Engineer: What surface does this nanobody cover on trans-3-hydroxy-L-proline dehydratase (lhpH) from Colwellia psychrerythraea?

The target sequence is MTKNIAQAAVKFEQWQPKIEQESYLTINSLECHTGGEPLRIITSGFPVLKGNTILAKANDCKQNYDQLRRALMFEPRGHADMYGAIITDAERDDSHFGAVFIHNEGYSSMCGHAVIALTKTAVESGVVARTGDVTQVVIDVPCGQIYAMAYSHNNVVKHVSFQCVPSFVYAKDQQVEVDGIGMVQFDIAYGGAFYAYVQASSLGLSLVPEQQEKLIAYGRKIKQAIIPQFEINHPTTAELSFLYGVIFIDDSPNQDVHSRNVCIFADGELDRSPTGSGVSGRIALHHAKQQIVLNETITIESILASSFSVRAIETVCFAGFDAVIPEVTGDAYVCGKGQWFINAEDPLKYGFLLR

The starting nanobody is QVQLVESGGGLVQAGGSLRLSCAASEFDFTQYAMAWFRRAPGKEREFVAAIWKMTGRTYYADSVKGRFTISRDHAKNTVSLQMNSLRPEDTAVYYCAIKYGIGMDSTPDQYSYWGQGTRVTVSA

This is the structural model for those sequences.
Amino acid sequence: MTKNIAQAAVKFEQWQPKIEQESYLTINSLECHTGGEPLRIITSGFPVLKGNTILAKANDCKQNYDQLRRALMFEPRGHADMYGAIITDAERDDSHFGAVFIHNEGYSSMCGHAVIALTKTAVESGVVARTGDVTQVVIDVPCGQIYAMAYSHNNVVKHVSFQCVPSFVYAKDQQVEVDGIGMVQFDIAYGGAFYAYVQASSLGLSLVPEQQEKLIAYGRKIKQAIIPQFEINHPTTAELSFLYGVIFIDDSPNQDVHSRNVCIFADGELDRSPTGSGVSGRIALHHAKQQIVLNETITIESILASSFSVRAIETVCFAGFDAVIPEVTGDAYVCGKGQWFINAEDPLKYGFLLR
Amino acid sequence: QVQLVESGGGLVQAGGSLRLSCAASEFDFTQYAMAWFRRAPGKEREFVAAIWKMTGRTYYADSVKGRFTISRDHAKNTVSLQMNSLRPEDTAVYYCAIKYGIGMDSTPDQYSYWGQGTRVTVSA
């Protein structure tokens, strides 16, 4: 039961679009975050995407409705580093539903923080019927089928785990000269996306919110320096053959966790979470360097001191690489419901970014 | 997937009437325009009528204005085309189509989902 904060507030709350006088599109969402990284789950009002696969649906969105992605990801409805998921029908008969991932710079094939939020909300909304304290959720995403487990207490999903794709080291002990920074040492690993892993202290960086502008600037420069000098080839899927981002690594001030990650991805977006595909690549690096054993869990913090847990549960051979299967565990929170209006007469209807 | 199925076509004498119906799959079409197009033998598809699901606002091609009425069923996912005072030049396959977004468009390329069509033949 909601009480109004003033008599006048009743009238403000009752506002409705004048649809007979002005044309509005209305899009509804469920607003979440996983470790601080936002997820806007688009639930209704968005166009039905064409295609028999999630990847085809993502391509339809890119080709025919990219302005709606911008409207929902950019200011004023979204913000810098905004992230979303469009709910779709499943691609596969044994999956519960599908999702297309969107963000400020475009589309993603996989997103761990999104899987965690989608799994929680699918169980709590009844999209997936509970099977006890642990419920499996199967999601079709552009890169494939994701199996996630929702761990509930008193009908509230407290934790979500999911198994990631085979994760492997691509290159170790690389270096590149970066204008304005100097020589940068890095490793490249794959955990659902290719990342360059860089020790923050070697560049005089601190993984704290106050340095976010410097971290973004360095991440962009390092990525741009690596791309022309190092060829990234995914062994089975050509569309995944690109360096997605740079992950800065450092010790944590919290003695109870392993370390801290800060991922600068796409075109200068900063992940507020520890980055699911990033920690997956890290566990592959640690396993290859004999720093961890199978089923040894480590906890990695984000720039906000939120955390994911990760372990390597199995070794596999993947297209000639010595890979592991990571399991990532994290928590999501629902922080709002949204109803967004796009007025046809609004000259700024498809959004803007000022940064 | 969105599916559209037309019905109500047939043979009719000039001056007669037919009512076409378009059944859409269980889906919220509030933010869609629903339209009828037709294709006569040897011709391109031409716009007939459209209705904006959100407002009920209607649009008609000049060639059918005053003779055809497009309507929606608020309780069902159906759109109807009442065709009165039919002429031999109205002979065509009639298609139901939908388009996401604001406003009317008479261009077939702007419509993303189409039915299979229902044949209407108007004899002299």
């Amino acid at each position: 039961m909601t009480k109004n904060i003033a008599q006048a507030a009743v009238k403000f709350e009752q506002w409705q679009p004048k649809i007979e006088q002005e044309s509005y599109l209305t899009i509804n969402s469920l607003e979440c975050h996983t470790g601080g990284e936002p997820l806007r789950i688009i639930t209704s009002g968005f166009p039905v995407l064409k295609g028999n696969t999630i990847l085809a649906k993502a391509n339809d969105c890119k080709q025919n409705y990219d302005q709606l992605r911008r409207a929902l990801m950019f200011e004023p409805r979204g913000h810098a580093d905004m992230y979303g998921a469009i709910i779709t029908d499943a691609e596969r008969d044994d999956s519960h539903f599908g999702a297309v991932f969107i963000h400020n710079e475009g589309y993603s094939s996989m997103c761990g923080h999104a899987v965690i939020a989608l799994t929680k909300t699918a169980v709590e909304s009844g999209v997936v019927a509970r099977t006890g304290d642990v419920t499996q959720v199967v999601i079709d995403v552009p890169c494939g089928q994701i199996y996630a487990m929702a761990y509930s207490h008193n009908n509230v999903v407290k934790h979500v785990s999911f198994q990631c794709v085979p994760s492997f080291v691509y290159a170790k002990d690389q270096q590149v000269e970066v204008d304005g920074i100097g020589m940068v040492q890095f490793d490249i690993a794959y955990g659902g996306a290719f990342y360059a892993y860089v020790q923050a202290s070697s560049l005089g960086l601190s993984l704290v919110p106050e340095q976010q502008e410097k971290l973004i600037a360095y991440g962009r420069k390092i990525k741009q320096a690596i791309i022309p000098q190092f060829e990234i080839n995914h062994p089975t899927t050509a569309e995944l053959s690109f360096l997605y981002g740079v992950i800065f690594i450092d010790d944590s001030p919290n003695q109870d966790v392993h370390s801290r990650n800060v991922c600068i991805f796409a075109d200068g977006e900063l992940d507020r979470s520890p980055t699911g595909s990033g920690v997956s690549g890290r566990i592959a690096l640690h396993h290859a360097k004999q720093q961890i054993v199978l089923n040894e869990t480590i906890t990695i913090e984000s720039i906000l001191a939120s955390s994911f847990s990760v372990r390597a549960i199995e070794t596999v051979c993947f297209a000639g690489f010595d890979a592991v299967i990571p399991e990532v565990t994290g928590d999501a929170y629902v922080c709002g419901k949204g109803q967004w209006f796009i007025n046809a007469e609004d000259p700024l209807k498809y959004g803007f970014l000022l940064r | 997937q969105v599916q559209l199925v037309e019905s109500g076509g047939g043979l009719v004498q000039a001056g007669g009437s037919l009512r076409l119906s378009c059944a859409a799959s269980e889906f919220d079409f509030t933010q869609y325009a629903m339209a009828w197009f037709r294709r006569a033998p040897g011709k391109e598809r031409e716009f007939v009528a459209a209705i904006w699901k959100m407002t009920g606002r209607t649009y008609y091609a000049d060639s059918v204005k005053g003779r055809f009425t497009i309507s929606r069923d608020h309780a069902k996912n159906t759109v109807s085309l009442q065709m009165n005072s039919l002429r031999p030049e109205d002979t065509a396959v009639y298609y139901c189509a939908i388009k996401y977004g604001i406003g009317m468009d008479s261009t077939p390329d702007q419509y993303s989902y189409w039915g299979q069509g229902t044949r209407v033949t108007v004899s002299a």

Analyst: It mostly covers strands and loops near the target's N-terminus, where hydrophobic side chains lie beside exposed backbone. All structures and binding effects here are computed, not measured in a laboratory. Numbering is sequential along each chain, with no antibody scheme.

Engineer: What does Q31M+Y100V+Y113K do?

Analyst: It is predicted to destabilize the complex. In the starting binder, CDR1's Gln31 hydrogen-bonds to the target backbone at Thr26 and Gly45, while CDR3's Tyr100 and Tyr113 do so at Gly45 and Val48, respectively. Methionine and valine lack the polar groups for such bonds, but the variant has no reliable pose, and no single edit can be blamed.

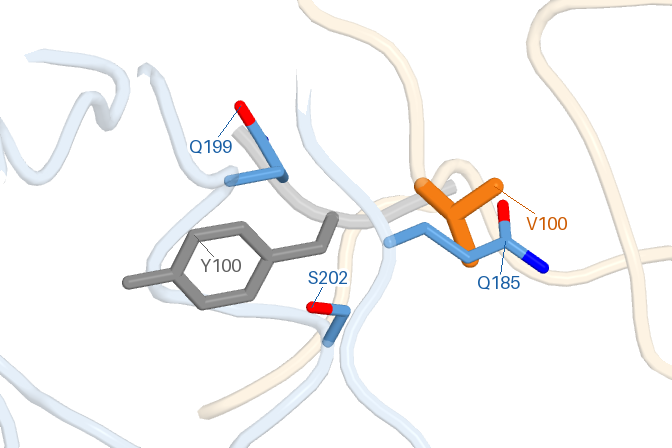
Y100V, with the old binder overlaid on the new pose, shows the old side chain in gray, the new in orange, and target Gln185, Gln199 and Ser202 in blue. In every panel, a dashed line is a polar contact in that particular model; some don't hold up in repeat predictions, and the text doesn't count them.

Engineer: How about Q31L+S112F+Y113I?

Analyst: This too is predicted to destabilize the complex relative to the start. All three original residues hydrogen-bond to the target, binder Ser112 through its backbone to target Lys50. The new contacts are uncertain, though purely hydrophobic side chains plausibly forfeit the bonds at 31 and 113.

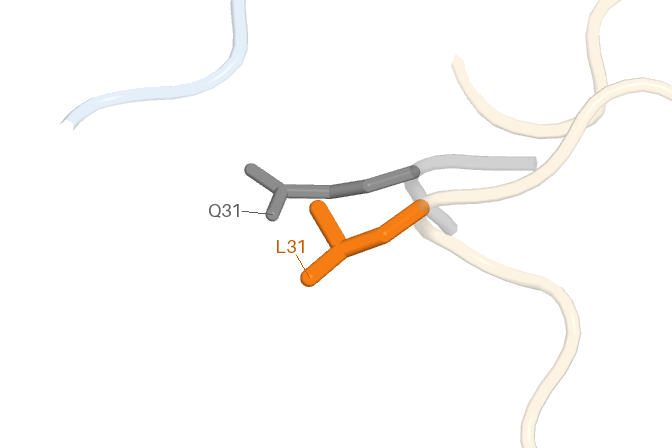
Q31L is shown with the old binder overlaid on the new pose.

Engineer: And Y100D+G101M+S112E, all in CDR3?

Analyst: The set is predicted to destabilize the complex, so the start remains the current lead. Binder Tyr100 rests against target Leu25, Phe46, Pro47, Tyr65 and Leu68, a hydrophobic patch that probably suits aspartate poorly. Binder Gly101 only grazes target Leu25. Without a dependable pose, any crowding from methionine remains a guess.

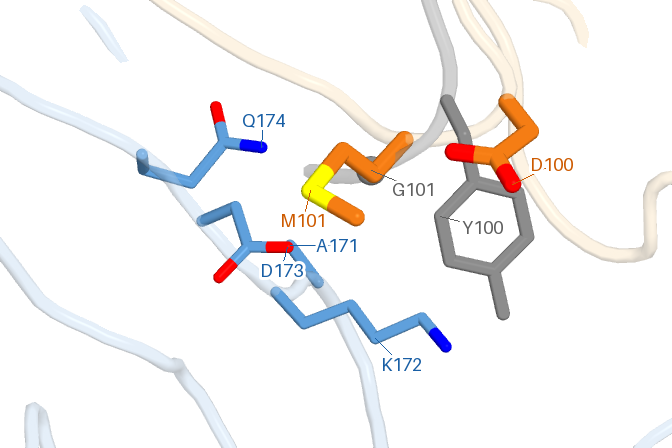
Y100D+G101M appears with target Ala171, Lys172, Asp173 and Gln174, the old binder overlaid on the new pose.

Engineer: What happens with T55G+R57K+S112D?

Analyst: It is predicted to stabilize the complex and becomes the current lead. In CDR2, Gly55 gives up threonine's faint contact with target Ile19, while Lys57 brushes target Glu20, as arginine does, and also Glu22. Binder Asp112 keeps the backbone bond to target Lys50, whose charge it may complement. Elsewhere, binder Asp28 gains a bond to the backbone of target Gly45, binder Gln31 trades its bond there for packing, and binder Trp52 meets target Glu22. The credit belongs to the set.

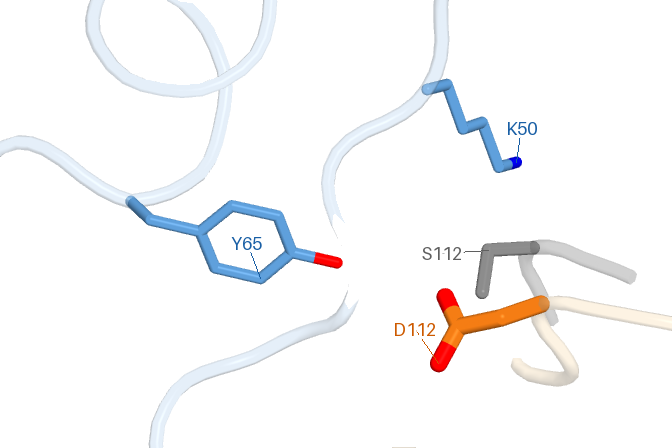
S112D is shown with target Lys50 and Tyr65.

Engineer: What does Y113R do to that lead?

Analyst: It is predicted to destabilize the complex severely. Binder Tyr113 bonds to the backbone of target Val48 and lies against target Lys50. Arginine's placement is unresolved, but it removes the ring and could bring like charges together.

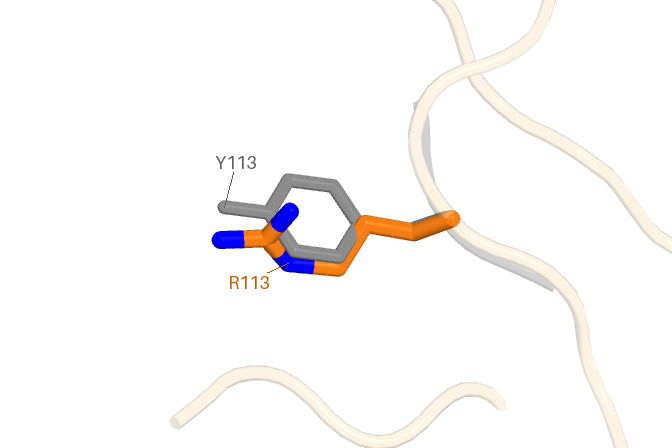
Y113R is shown with the old binder overlaid on the new pose.

Engineer: And next door, D112E?

Analyst: That is predicted to destabilize the complex sharply, leaving no trustworthy pose. Binder Asp112 bonds to target Lys50 through its backbone, and glutamate keeps both backbone and charge, so the contacts don't explain the loss.

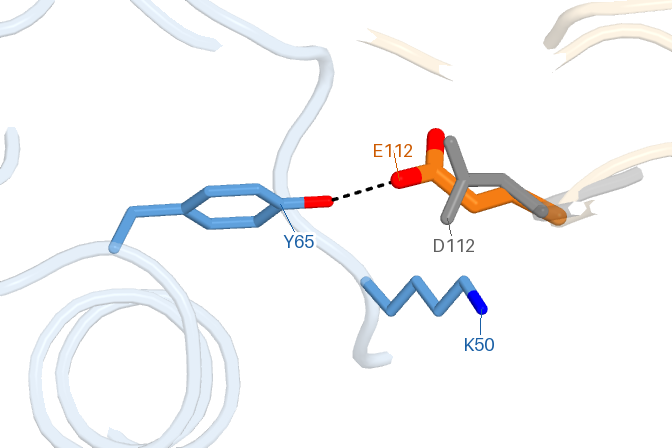
D112E is shown with target Lys50 and Tyr65.

Engineer: How does Q31H+K57R fare?

Analyst: The pair is predicted to destabilize the complex greatly. Binder Gln31 fits against target Leu25, Thr26 and Gly45 and bonds to the Thr26 backbone, whereas binder Lys57 hardly touches the target. Since the start accommodates Arg57, histidine's rigid ring is the likelier problem, but neither edit is isolated and the new pose is uncertain.

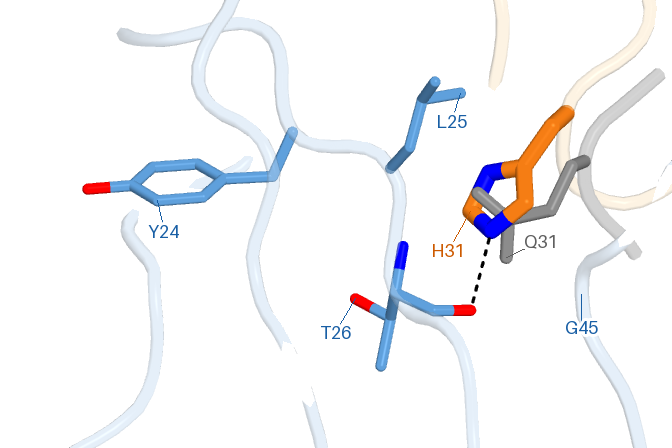
Q31H is shown with target Tyr24, Leu25, Thr26 and Gly45.

Engineer: What about Q31N+W52S?

Analyst: This variant is predicted to stabilize the complex, and both edits carry forward. Binder Asn31 touches target Leu25 and bonds to the backbone of both Thr26 and Gly45, suggesting that the shorter amide fits well. In CDR2, Ser52 replaces tryptophan's packing against target Glu22 with a hydrogen bond, a natural role for a hydroxyl near an acid. Either edit could drive the gain. Binder Met54 and Tyr113 also gain packing with target Pro17 and Val48, respectively, while binder Ile102 loses target Ala344 and binder Asp112 loses its bond to target Lys50.

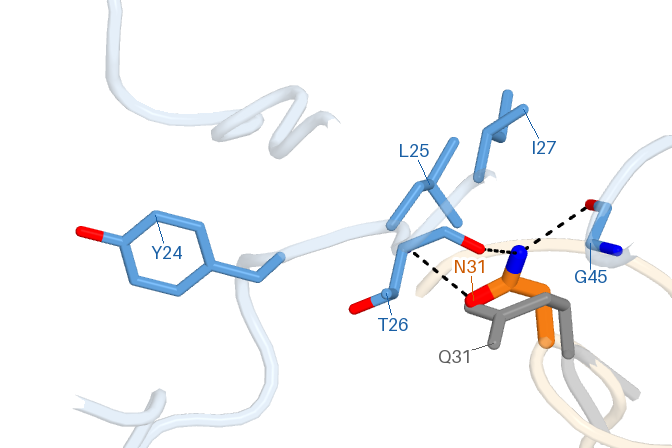
Q31N is shown with target Tyr24, Leu25, Thr26, Ile27 and Gly45.

Engineer: What does F27L do in CDR1?

Analyst: It is predicted to destabilize the complex strongly. Binder Phe27 sits against target Val48. Leucine is also hydrophobic but may lack the ring's reach and flat face, although no reliable pose confirms this.

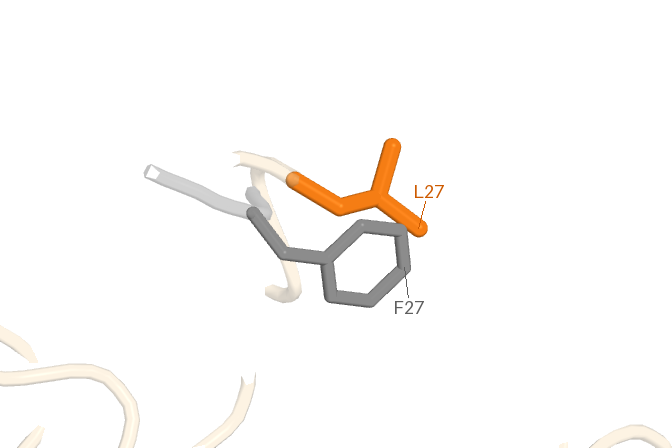
F27L is shown with the old binder overlaid on the new pose.

Engineer: And I102V in CDR3?

Analyst: This edit is predicted to destabilize the complex by a wide margin. Binder Ile102 nestles against target Glu22, Ser23 and Leu25. Valine's contacts can't be assigned, but being one carbon smaller, it may leave that surface poorly filled.

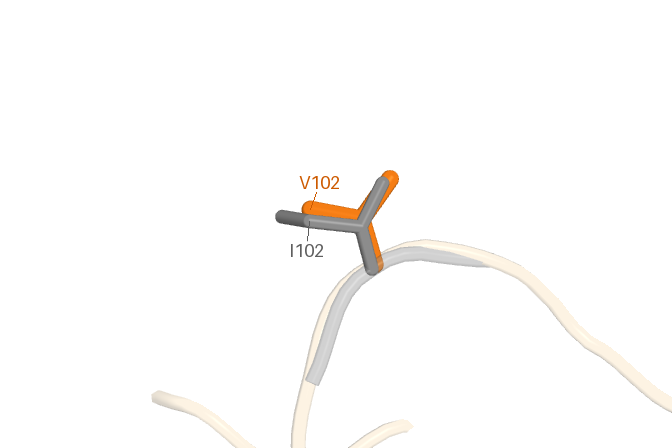
I102V is shown with the old binder overlaid on the new pose.

Engineer: How does N31Q+K53Q compare with the current lead?

Analyst: Together they are predicted to destabilize the complex severely, with no clear pose. Binder Asn31 bonds to the target backbone at Thr26 and Gly45, and CDR2's Lys53 does so at Tyr24. Earlier leads accommodate Gln31, so losing the lysine's charged donor may matter, but the two effects can't be separated.

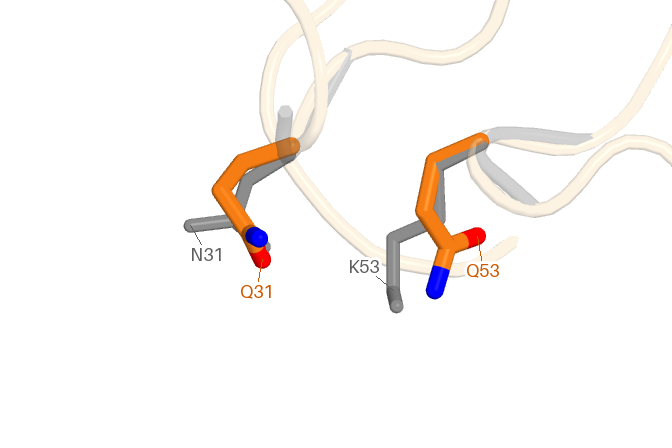
N31Q+K53Q is shown with the old binder overlaid on the new pose.

Engineer: What about F27Y?

Analyst: It is predicted to stabilize the complex and joins the current lead. Binder Tyr27 keeps the contact with target Val48 and adds packing and a hydrogen bond with target Asp89. Taken with the leucine variant, this suggests that the ring supplies the fit and the hydroxyl adds a polar anchor. Binder Asp112 also regains its backbone bond to target Lys50, while binder Met54 leaves target Pro17.

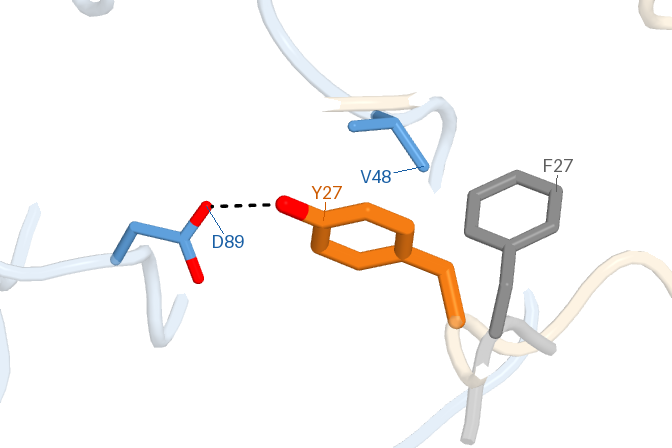
F27Y is shown with target Val48 and Asp89.

Engineer: What happens with N31L?

Analyst: It is predicted to destabilize the complex greatly. Leucine is close to asparagine in size, but its side chain cannot bond to the target backbone at Thr26 and Gly45. The pose is uncertain, yet this lone edit suggests that the amide matters.

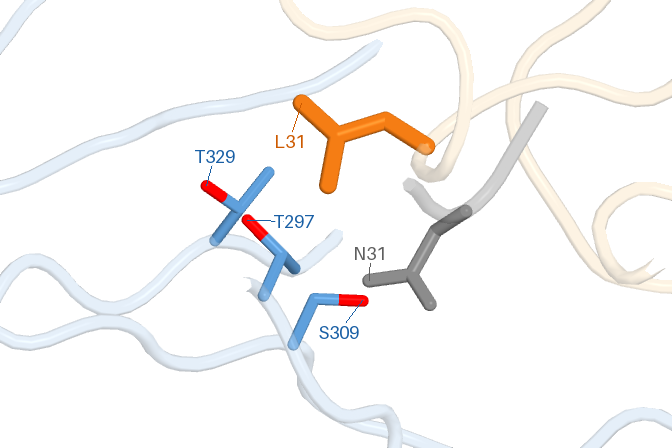
N31L appears with target Thr297, Ser309 and Thr329, the old binder overlaid on the new pose.

Engineer: And Y32M+Y100I?

Analyst: That pair is predicted to destabilize the complex sharply. Binder Tyr32, in CDR1, bonds to the backbone of target Val48. Binder Tyr100 bonds to that of target Gly45 while covering Leu25, Phe46, Pro47 and Leu68. The replacements can't be placed reliably, but losing both rings and hydroxyls probably explains the result.

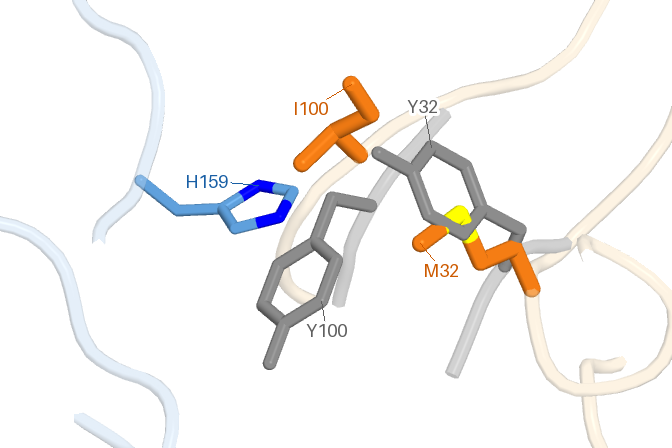
Y32M+Y100I appears with target His159, the old binder overlaid on the new pose.

Engineer: Which design is best overall?

Analyst: The variant carrying F27Y+Q31N+W52S+T55G+R57K+S112D, which is predicted to stabilize the complex greatly relative to the start and has a confidently modelled interface.

Its sequence is QVQLVESGGGLVQAGGSLRLSCAASEYDFTNYAMAWFRRAPGKEREFVAAISKMGGKTYYADSVKGRFTISRDHAKNTVSLQMNSLRPEDTAVYYCAIKYGIGMDSTPDQYDYWGQGTRVTVSA

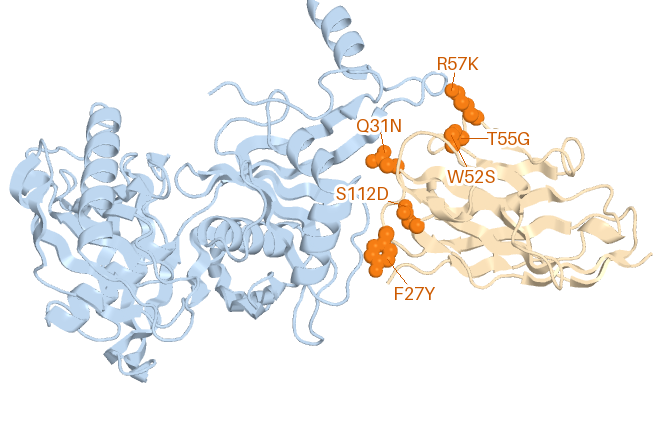
The whole final complex shows the target in pale blue, the binder in pale orange, and side chains that differ from the start as orange spheres.

Engineer: So what does this target want from a binder?

Analyst: The predictions favor hydrogen bonds to its exposed backbone, supported by close hydrophobic packing. On the binder, that means tyrosines at 32, 100 and 113, Asp28, an amide at 31, and Lys53, all bonding to target backbone. They also favor Tyr27 spanning target Val48 and Asp89, isoleucine at 102 against target Leu25, and a short polar residue at 112 beside target Lys50. In the best design, CDR2 holds target Glu22 through Ser52 and the backbones of Met54, Gly55 and Gly56, though no variant isolates that contribution.

The predictions disfavor removing the aromatic rings at 27, 32, 100 and 113 or making 31 hydrophobic, with the evidence at 32 and 100 coming only from combined edits. They also caution against trusting conservative swaps, since one carbon fewer at 102 or one more at 112 carries a large predicted cost.